Mutations in a nanobody designed against a Leptospiraceae lipoprotein

The target is a lipoprotein from Leptospiraceae, or possibly one domain of it: MKYLETEQIIPSKGMSYTMYEVEGEDQIQKMMTYIPNTDEIHIYPKPPVKKLYKPELCKVIDEVVFSELWKLGEERKAAK

The site spans helices, strands and loops, and mixes hydrophobic side chains with charged ones. The starting binder is a 119-residue nanobody: QVQLQESGGGLVQAGGSLRLSCAASGYSFSFNVMGWYRQAPGKEREFVAAISKRGSTIYADSVKGRFTISRDNAKNTVYLQMNSLKPEDTAVYYCAASDFSNGLGDLYWGQGTQVTVSS

In silico complex, binder last:
Amino acid sequence: MKYLETEQIIPSKGMSYTMYEVEGEDQIQKMMTYIPNTDEIHIYPKPPVKKLYKPELCKVIDEVVFSELWKLGEERKAAK
Amino acid sequence: QVQLQESGGGLVQAGGSLRLSCAASGYSFSFNVMGWYRQAPGKEREFVAAISKRGSTIYADSVKGRFTISRDNAKNTVYLQMNSLKPEDTAVYYCAASDFSNGLGDLYWGQGTQVTVSS
């Protein structure tokens, strides 16, 4: 497994990170979004897209960073 | 250079308590997520607890109800209050901190502190 991210700026919220757990070259297994300024996490265990567009252009992130945010996102969803 | 240093480990009898601390130096802002991991001899490192910048927490099932994570953002310090300790909690405990200030989730690890719980 590898862990990849893309980033974008959201007005009034700042940086937003879209993060992927990827099998092989481009097969998305998990997706989430994280906004550090607001501490918002949204997880997608069933990603809306299965194939990652141009994975070679993504930044690489550590599995631990992905896993911690994913666990936080799961806990928040369960507490609803 | 960012450095994390754990403290508060030691030897304790089963049923006892310990409080671990992990302080960061060389960094002037709060980390996004701080957490604790542990590794017993011959086992893989396992997740214990994490806390987000705004105080949301998550725990491994094996420690829920016994361990409490907290943080002091002004000091860049994370704490782990460990109550009702069991021999299976024996491990080296590592703190971890993540930072997104450079547009990439940077991860930092401490050196580890030994916790030994005697039966």

All structures and outcomes here come from computational prediction, and real binding may differ. Numbering runs sequentially along each chain and follows no antibody scheme. Each candidate is made from, and compared with, the best design so far, called the incumbent.

1. Could G103M give the binder a tighter hold on the target? Prediction: No, a far looser hold. Gly103 in CDR3 only grazes the target's Glu5, Glu7, Tyr17 and Lys59. With methionine, the binder cannot be placed reliably, which suggests there is little room here for a long side chain.

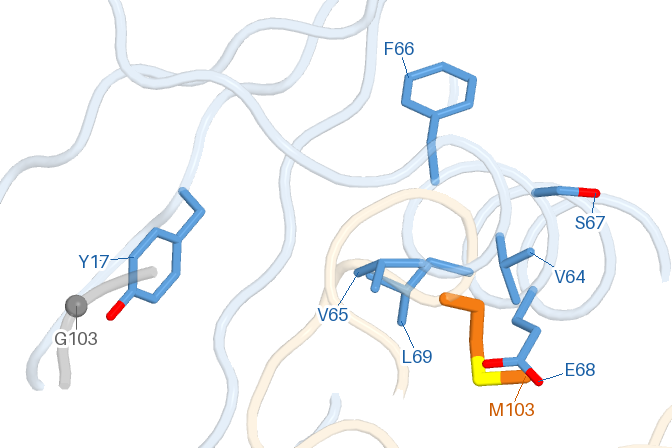
G103M laid onto the incumbent's pose, with the old residue gray, the new one orange and target residues, including Tyr17, Val65 and Glu68, blue. The close-ups each come from a single predicted structure, whose polar contacts are dashed; the text goes by what most predictions agree on, which may be fewer bonds.

2. What impact does S52N have on binding strength? Prediction: It decreases sharply. Ser52 in CDR2 hydrogen-bonds to the target's Asp39, while the variant has no dependable binding pose. Asparagine can also donate hydrogen bonds, but its larger amide may not fit where the short hydroxyl does.

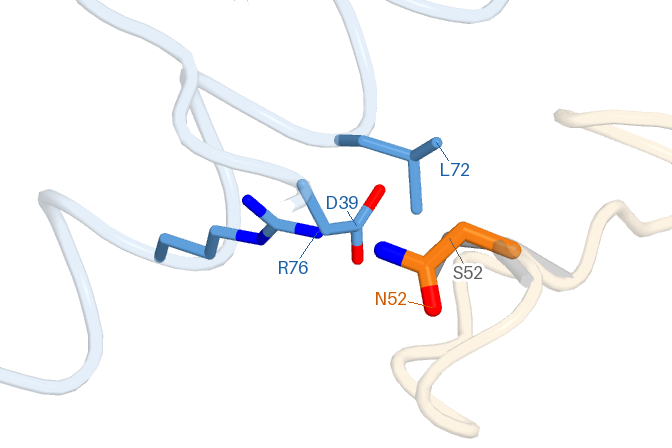
S52N overlaid on the incumbent's pose, with target Asp39, Leu72 and Arg76.

3. Would F100D be a step backward for this binder? Prediction: Yes, binding worsens. Phe100 in CDR3 nestles among the target's Tyr17, Met19, Tyr34, Pro36, Val65 and Leu69, and its backbone hydrogen-bonds to that same Tyr17. Aspartate leaves the pose uncertain, probably because a small charged group suits this hydrophobic pocket poorly.

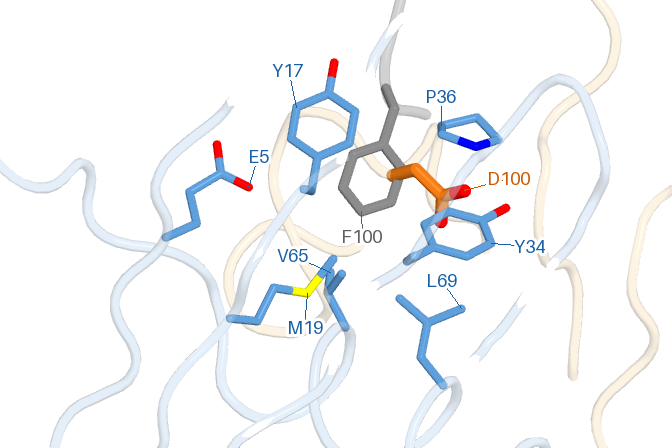
F100D overlaid on the incumbent's pose, with target Tyr17, Met19, Tyr34 and Leu69.

4. True or false: would the L107Y variant outperform the incumbent? Prediction: False, it would underperform. Leu107 in CDR3 rests against the target's Asp62, Val64 and Val65. No clear placement emerges with tyrosine, whose long, rigid ring may fit the two valines less well than leucine does.

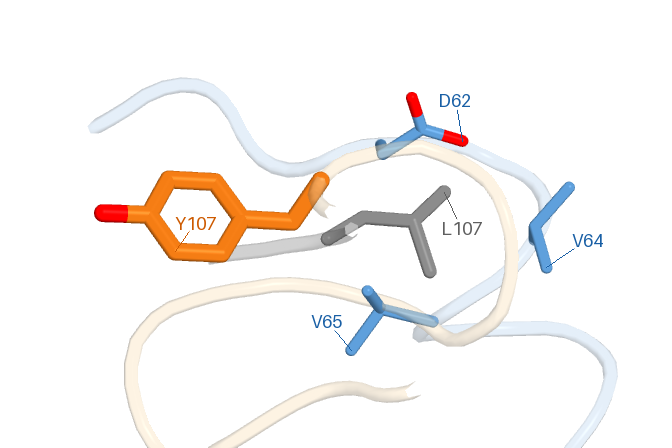
L107Y overlaid on the incumbent's pose, with target Asp62, Val64 and Val65.

5. Which direction does binding move with N32K? Prediction: Steeply downward. Asn32 in CDR1 hydrogen-bonds to the target's Tyr34. The lysine variant has no trustworthy pose, but a longer, charged side chain would plausibly overshoot that partner.

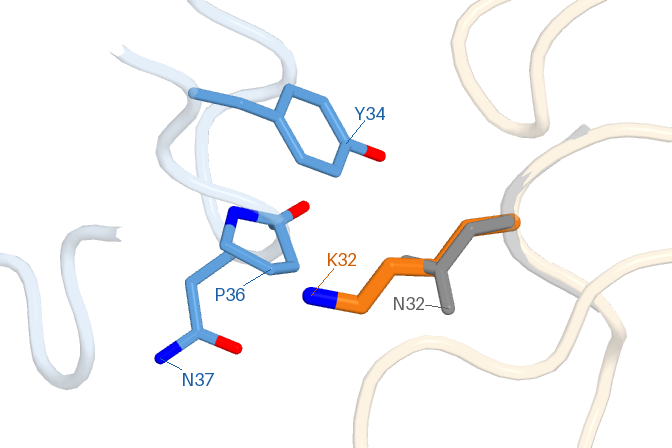
N32K overlaid on the incumbent's pose, with target Tyr34, Pro36 and Asn37.

6. Does the V33F variant retain less affinity than the incumbent? Prediction: Yes, it retains less. Val33 in CDR1 sits against Glu68 and Leu72 on a target helix. Phenylalanine leaves the binder's position in doubt, perhaps because its ring is too bulky for a space that valine already fills.

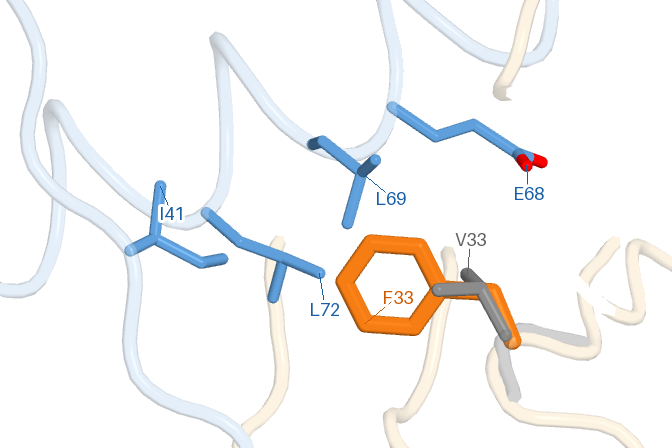
V33F overlaid on the incumbent's pose, with target Glu68, Leu69 and Leu72.

7. Could N32M tighten the binder's hold? Prediction: No, the hold loosens. Methionine lacks the amide with which the binder's Asn32 can hydrogen-bond to the target's Tyr34. Losing that bond is a likely cost, although the variant's own contacts are too uncertain to describe.

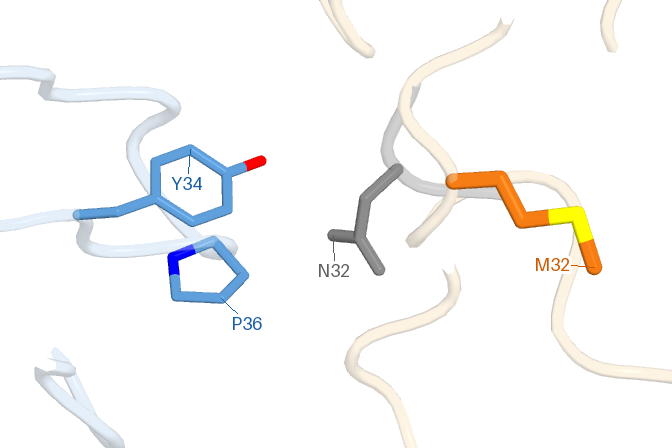
N32M with target Tyr34 and Pro36.

8. How does N32F affect binding strength? Prediction: It decreases greatly. A phenyl ring might in principle stack on the target's Tyr34 in place of the hydrogen bond, but no reliable pose results. Charged, flexible nonpolar and aromatic replacements all fall behind, suggesting that binder position 32 favors a compact polar group.

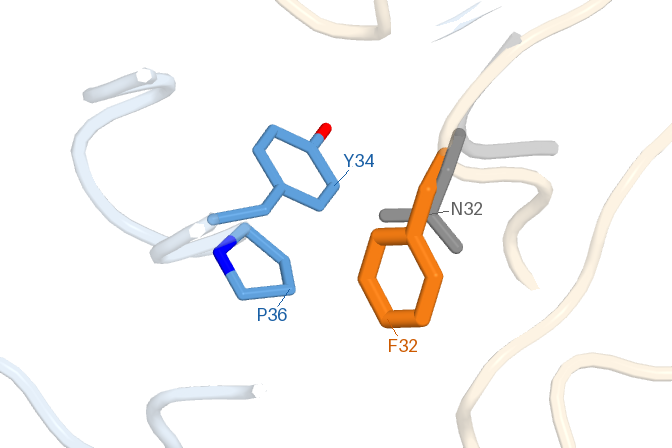
N32F with target Tyr34 and Pro36.

9. Would L107N set this binder back? Prediction: Yes, binding worsens greatly. Asparagine is close to leucine in size but polar, and the fit against the target's Asp62, Val64 and Val65 gives way to an uncertain pose. Taken with L107Y, this suggests that both hydrophobicity and shape matter beside the valines.

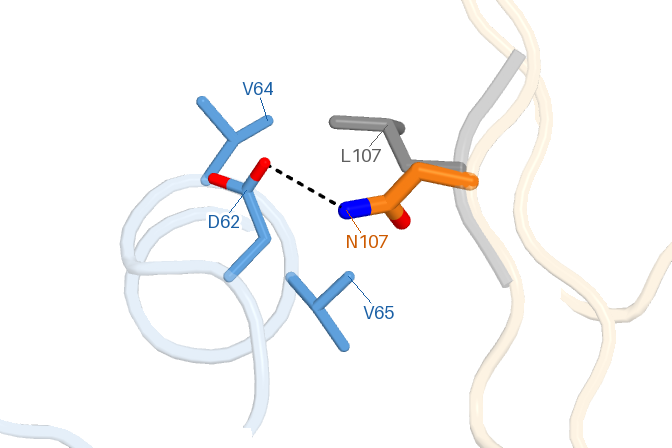
L107N with target Asp62, Val64 and Val65.

10. True or false: would the L104G variant bind better than the incumbent? Prediction: True, it would outperform it. Leu104 in CDR3 leans on the target's Glu5 and Lys59, whereas glycine hydrogen-bonds to Lys59 through its backbone. The binder also gains a backbone hydrogen bond from Gly105 to target Glu5, along with packing of Asn32 against target Tyr34 and of Val33 against target Leu69. Removing the side chain may let the loop settle closer. L104G is carried forward.

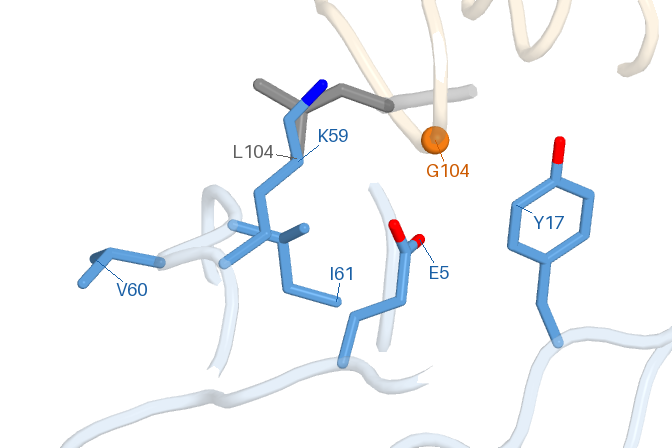
L104G with target Glu5, Tyr17 and Lys59.

11. Which way does binding move with G103Y? Prediction: Far downward. The binder's Gly103 lightly brushes the target's Glu5, Glu7, Tyr17 and Lys59, and with tyrosine no convincing pose is found. As with methionine, the side chain may crowd the target or disturb a turn that needs glycine's flexibility.

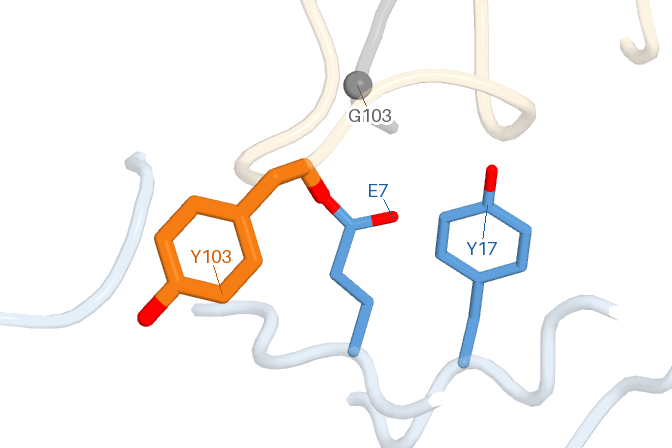
G103Y with target Glu7 and Tyr17.

12. Does the G104Y variant keep less affinity than the incumbent? Prediction: Yes, much less. Tyrosine lies against the target's Lys59, replacing glycine's backbone hydrogen bond. The binder also loses the bond from Gly105 to target Glu5 and a salt bridge from Asp106 to target Lys59. Since leucine trails glycine too, bulk here seems to obstruct these polar contacts.

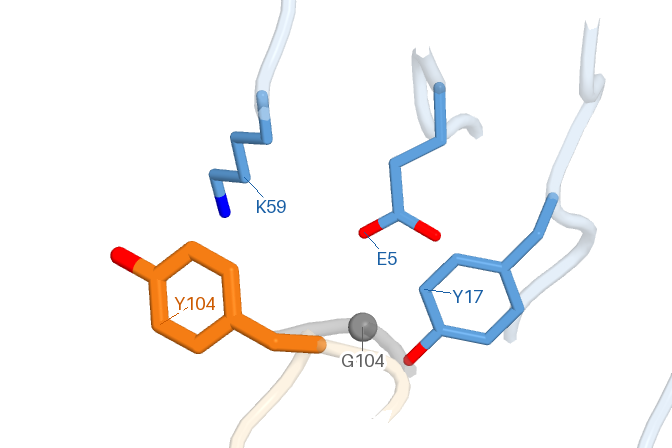
G104Y with target Glu5, Tyr17 and Lys59.

13. Could F100V give the binder a firmer grip? Prediction: No, a much weaker one. Valine is still hydrophobic, yet the binder's placement becomes unreliable. It is probably too short to span the target pocket from Tyr17 and Met19 to Val65 and Leu69, as phenylalanine does. Together with F100D, this points to a need for a large nonpolar side chain.

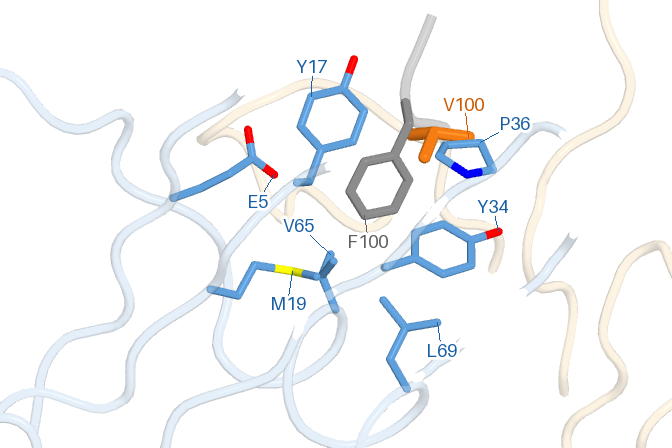
F100V overlaid on the incumbent's pose, with target Tyr17, Met19, Val65 and Leu69.

14. What does R54G do to binding strength? Prediction: It increases. Arg54 in CDR2 lies along the target's Thr38 and Asp39, with no salt bridge despite the nearby negative charge. Glycine instead makes a backbone hydrogen bond to that aspartate, possibly because it lets the main chain turn toward it. R54G joins L104G in the incumbent.

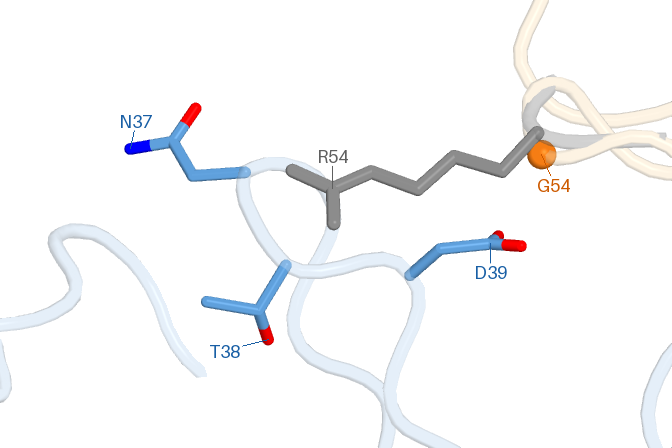
R54G with target Asn37, Thr38 and Asp39.

15. Would I58V be a step backward? Prediction: No, a step forward. At this CDR2 position, both isoleucine and valine touch Lys71, Leu72 and Glu75 on the target helix. Elsewhere, the binder's Ala50 loses its contact with target Glu68, so the contacts do not explain the gain. I58V is kept alongside R54G and L104G.

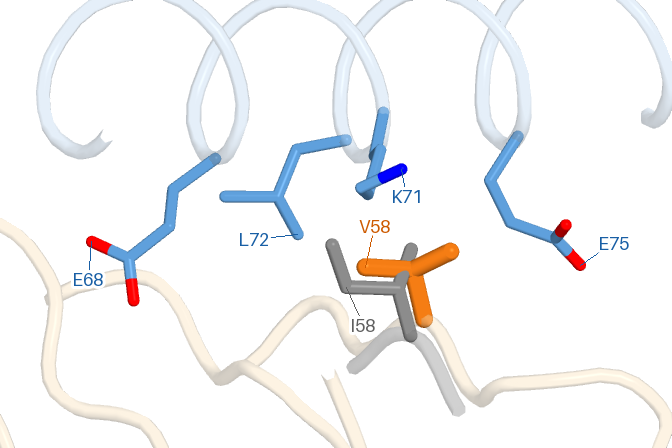
I58V with target Glu68, Lys71, Leu72 and Glu75.

16. True or false: would the V58N variant outdo the incumbent? Prediction: False, it would fall far short. Asparagine still touches the target's Lys71 and adds a hydrogen bond to its Glu75, but gives up valine's packing against target Leu72 and Glu75. The new bond, for which water competes, apparently cannot repay the lost nonpolar contact.

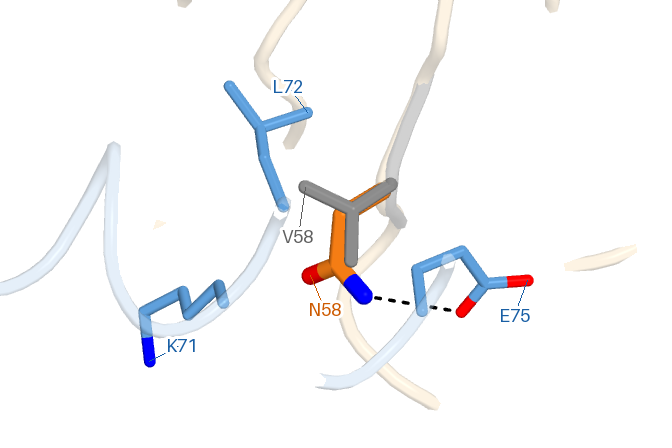
V58N with target Lys71, Leu72 and Glu75.

17. In which direction does N102P shift binding? Prediction: Downward. Asn102 in CDR3 has no consistent contact with the target, and proline only skims the target's Tyr17. These contacts explain little, though proline's ring may restrict the shape of the loop.

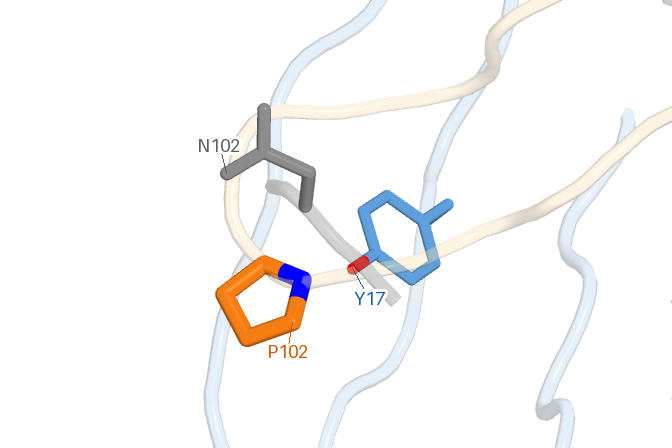
N102P with target Tyr17.

18. Does the G105F variant retain less affinity than the incumbent? Prediction: No, it retains about the same. In CDR3, Gly105's backbone hydrogen bond to target Glu5 gives way to a ring resting on the target's Ile61, Asp62 and Val65. The binder's Phe100 gains contact with target Ile61, its Gly104 switches a backbone bond from target Lys59 to Tyr17, and its Asp106 loses the salt bridge to target Lys59. New packing seems to offset the polar losses, and the incumbent stays.

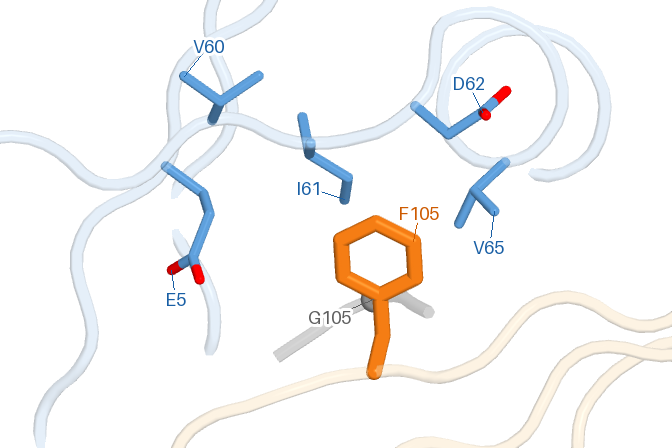
G105F with target Glu5, Ile61, Asp62 and Val65.

The best design overall carries R54G, I58V and L104G. Its interface is modelled with confidence, and it is predicted to bind far better than the starting nanobody: QVQLQESGGGLVQAGGSLRLSCAASGYSFSFNVMGWYRQAPGKEREFVAAISKGGSTVYADSVKGRFTISRDNAKNTVYLQMNSLKPEDTAVYYCAASDFSNGGGDLYWGQGTQVTVSS

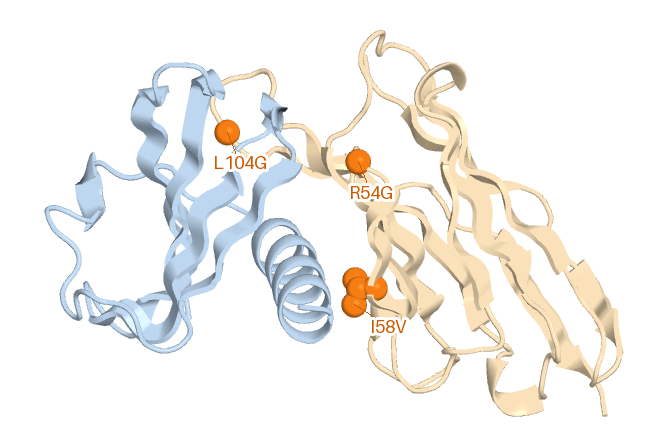
The whole complex, with the target pale blue, the binder pale orange and the mutated positions 54, 58 and 104 as orange spheres.

What does this target want from a binder? The predictions favor a hydrophobic center, with a large nonpolar ring at binder position 100 filling the pocket between the target's strands and helices. Along the target helix from Val64 to Glu75, they favor aliphatic binder side chains of modest size: Val33, Val58 and Leu107. The framework's Tyr37, Phe47 and Trp109 also meet this helix, though no candidate tests them.

Around that center, the predictions favor short polar side chains, with the binder's Asn32 bonding to target Tyr34 and its Ser52 to target Asp39 and Arg76. Glycine is preferred at binder positions 54 and 104, where the backbone bonds to target Asp39 and Lys59 respectively, and also at 103. The binder's Asp106 adds a salt bridge to target Lys59, while position 105 accepts either glycine or phenylalanine.

The computed outcomes argue against bulky replacements at binder positions 32, 33, 103 and 104, asparagine at 52, 58 or 107, tyrosine at 107, a small side chain at 100 and proline at 102.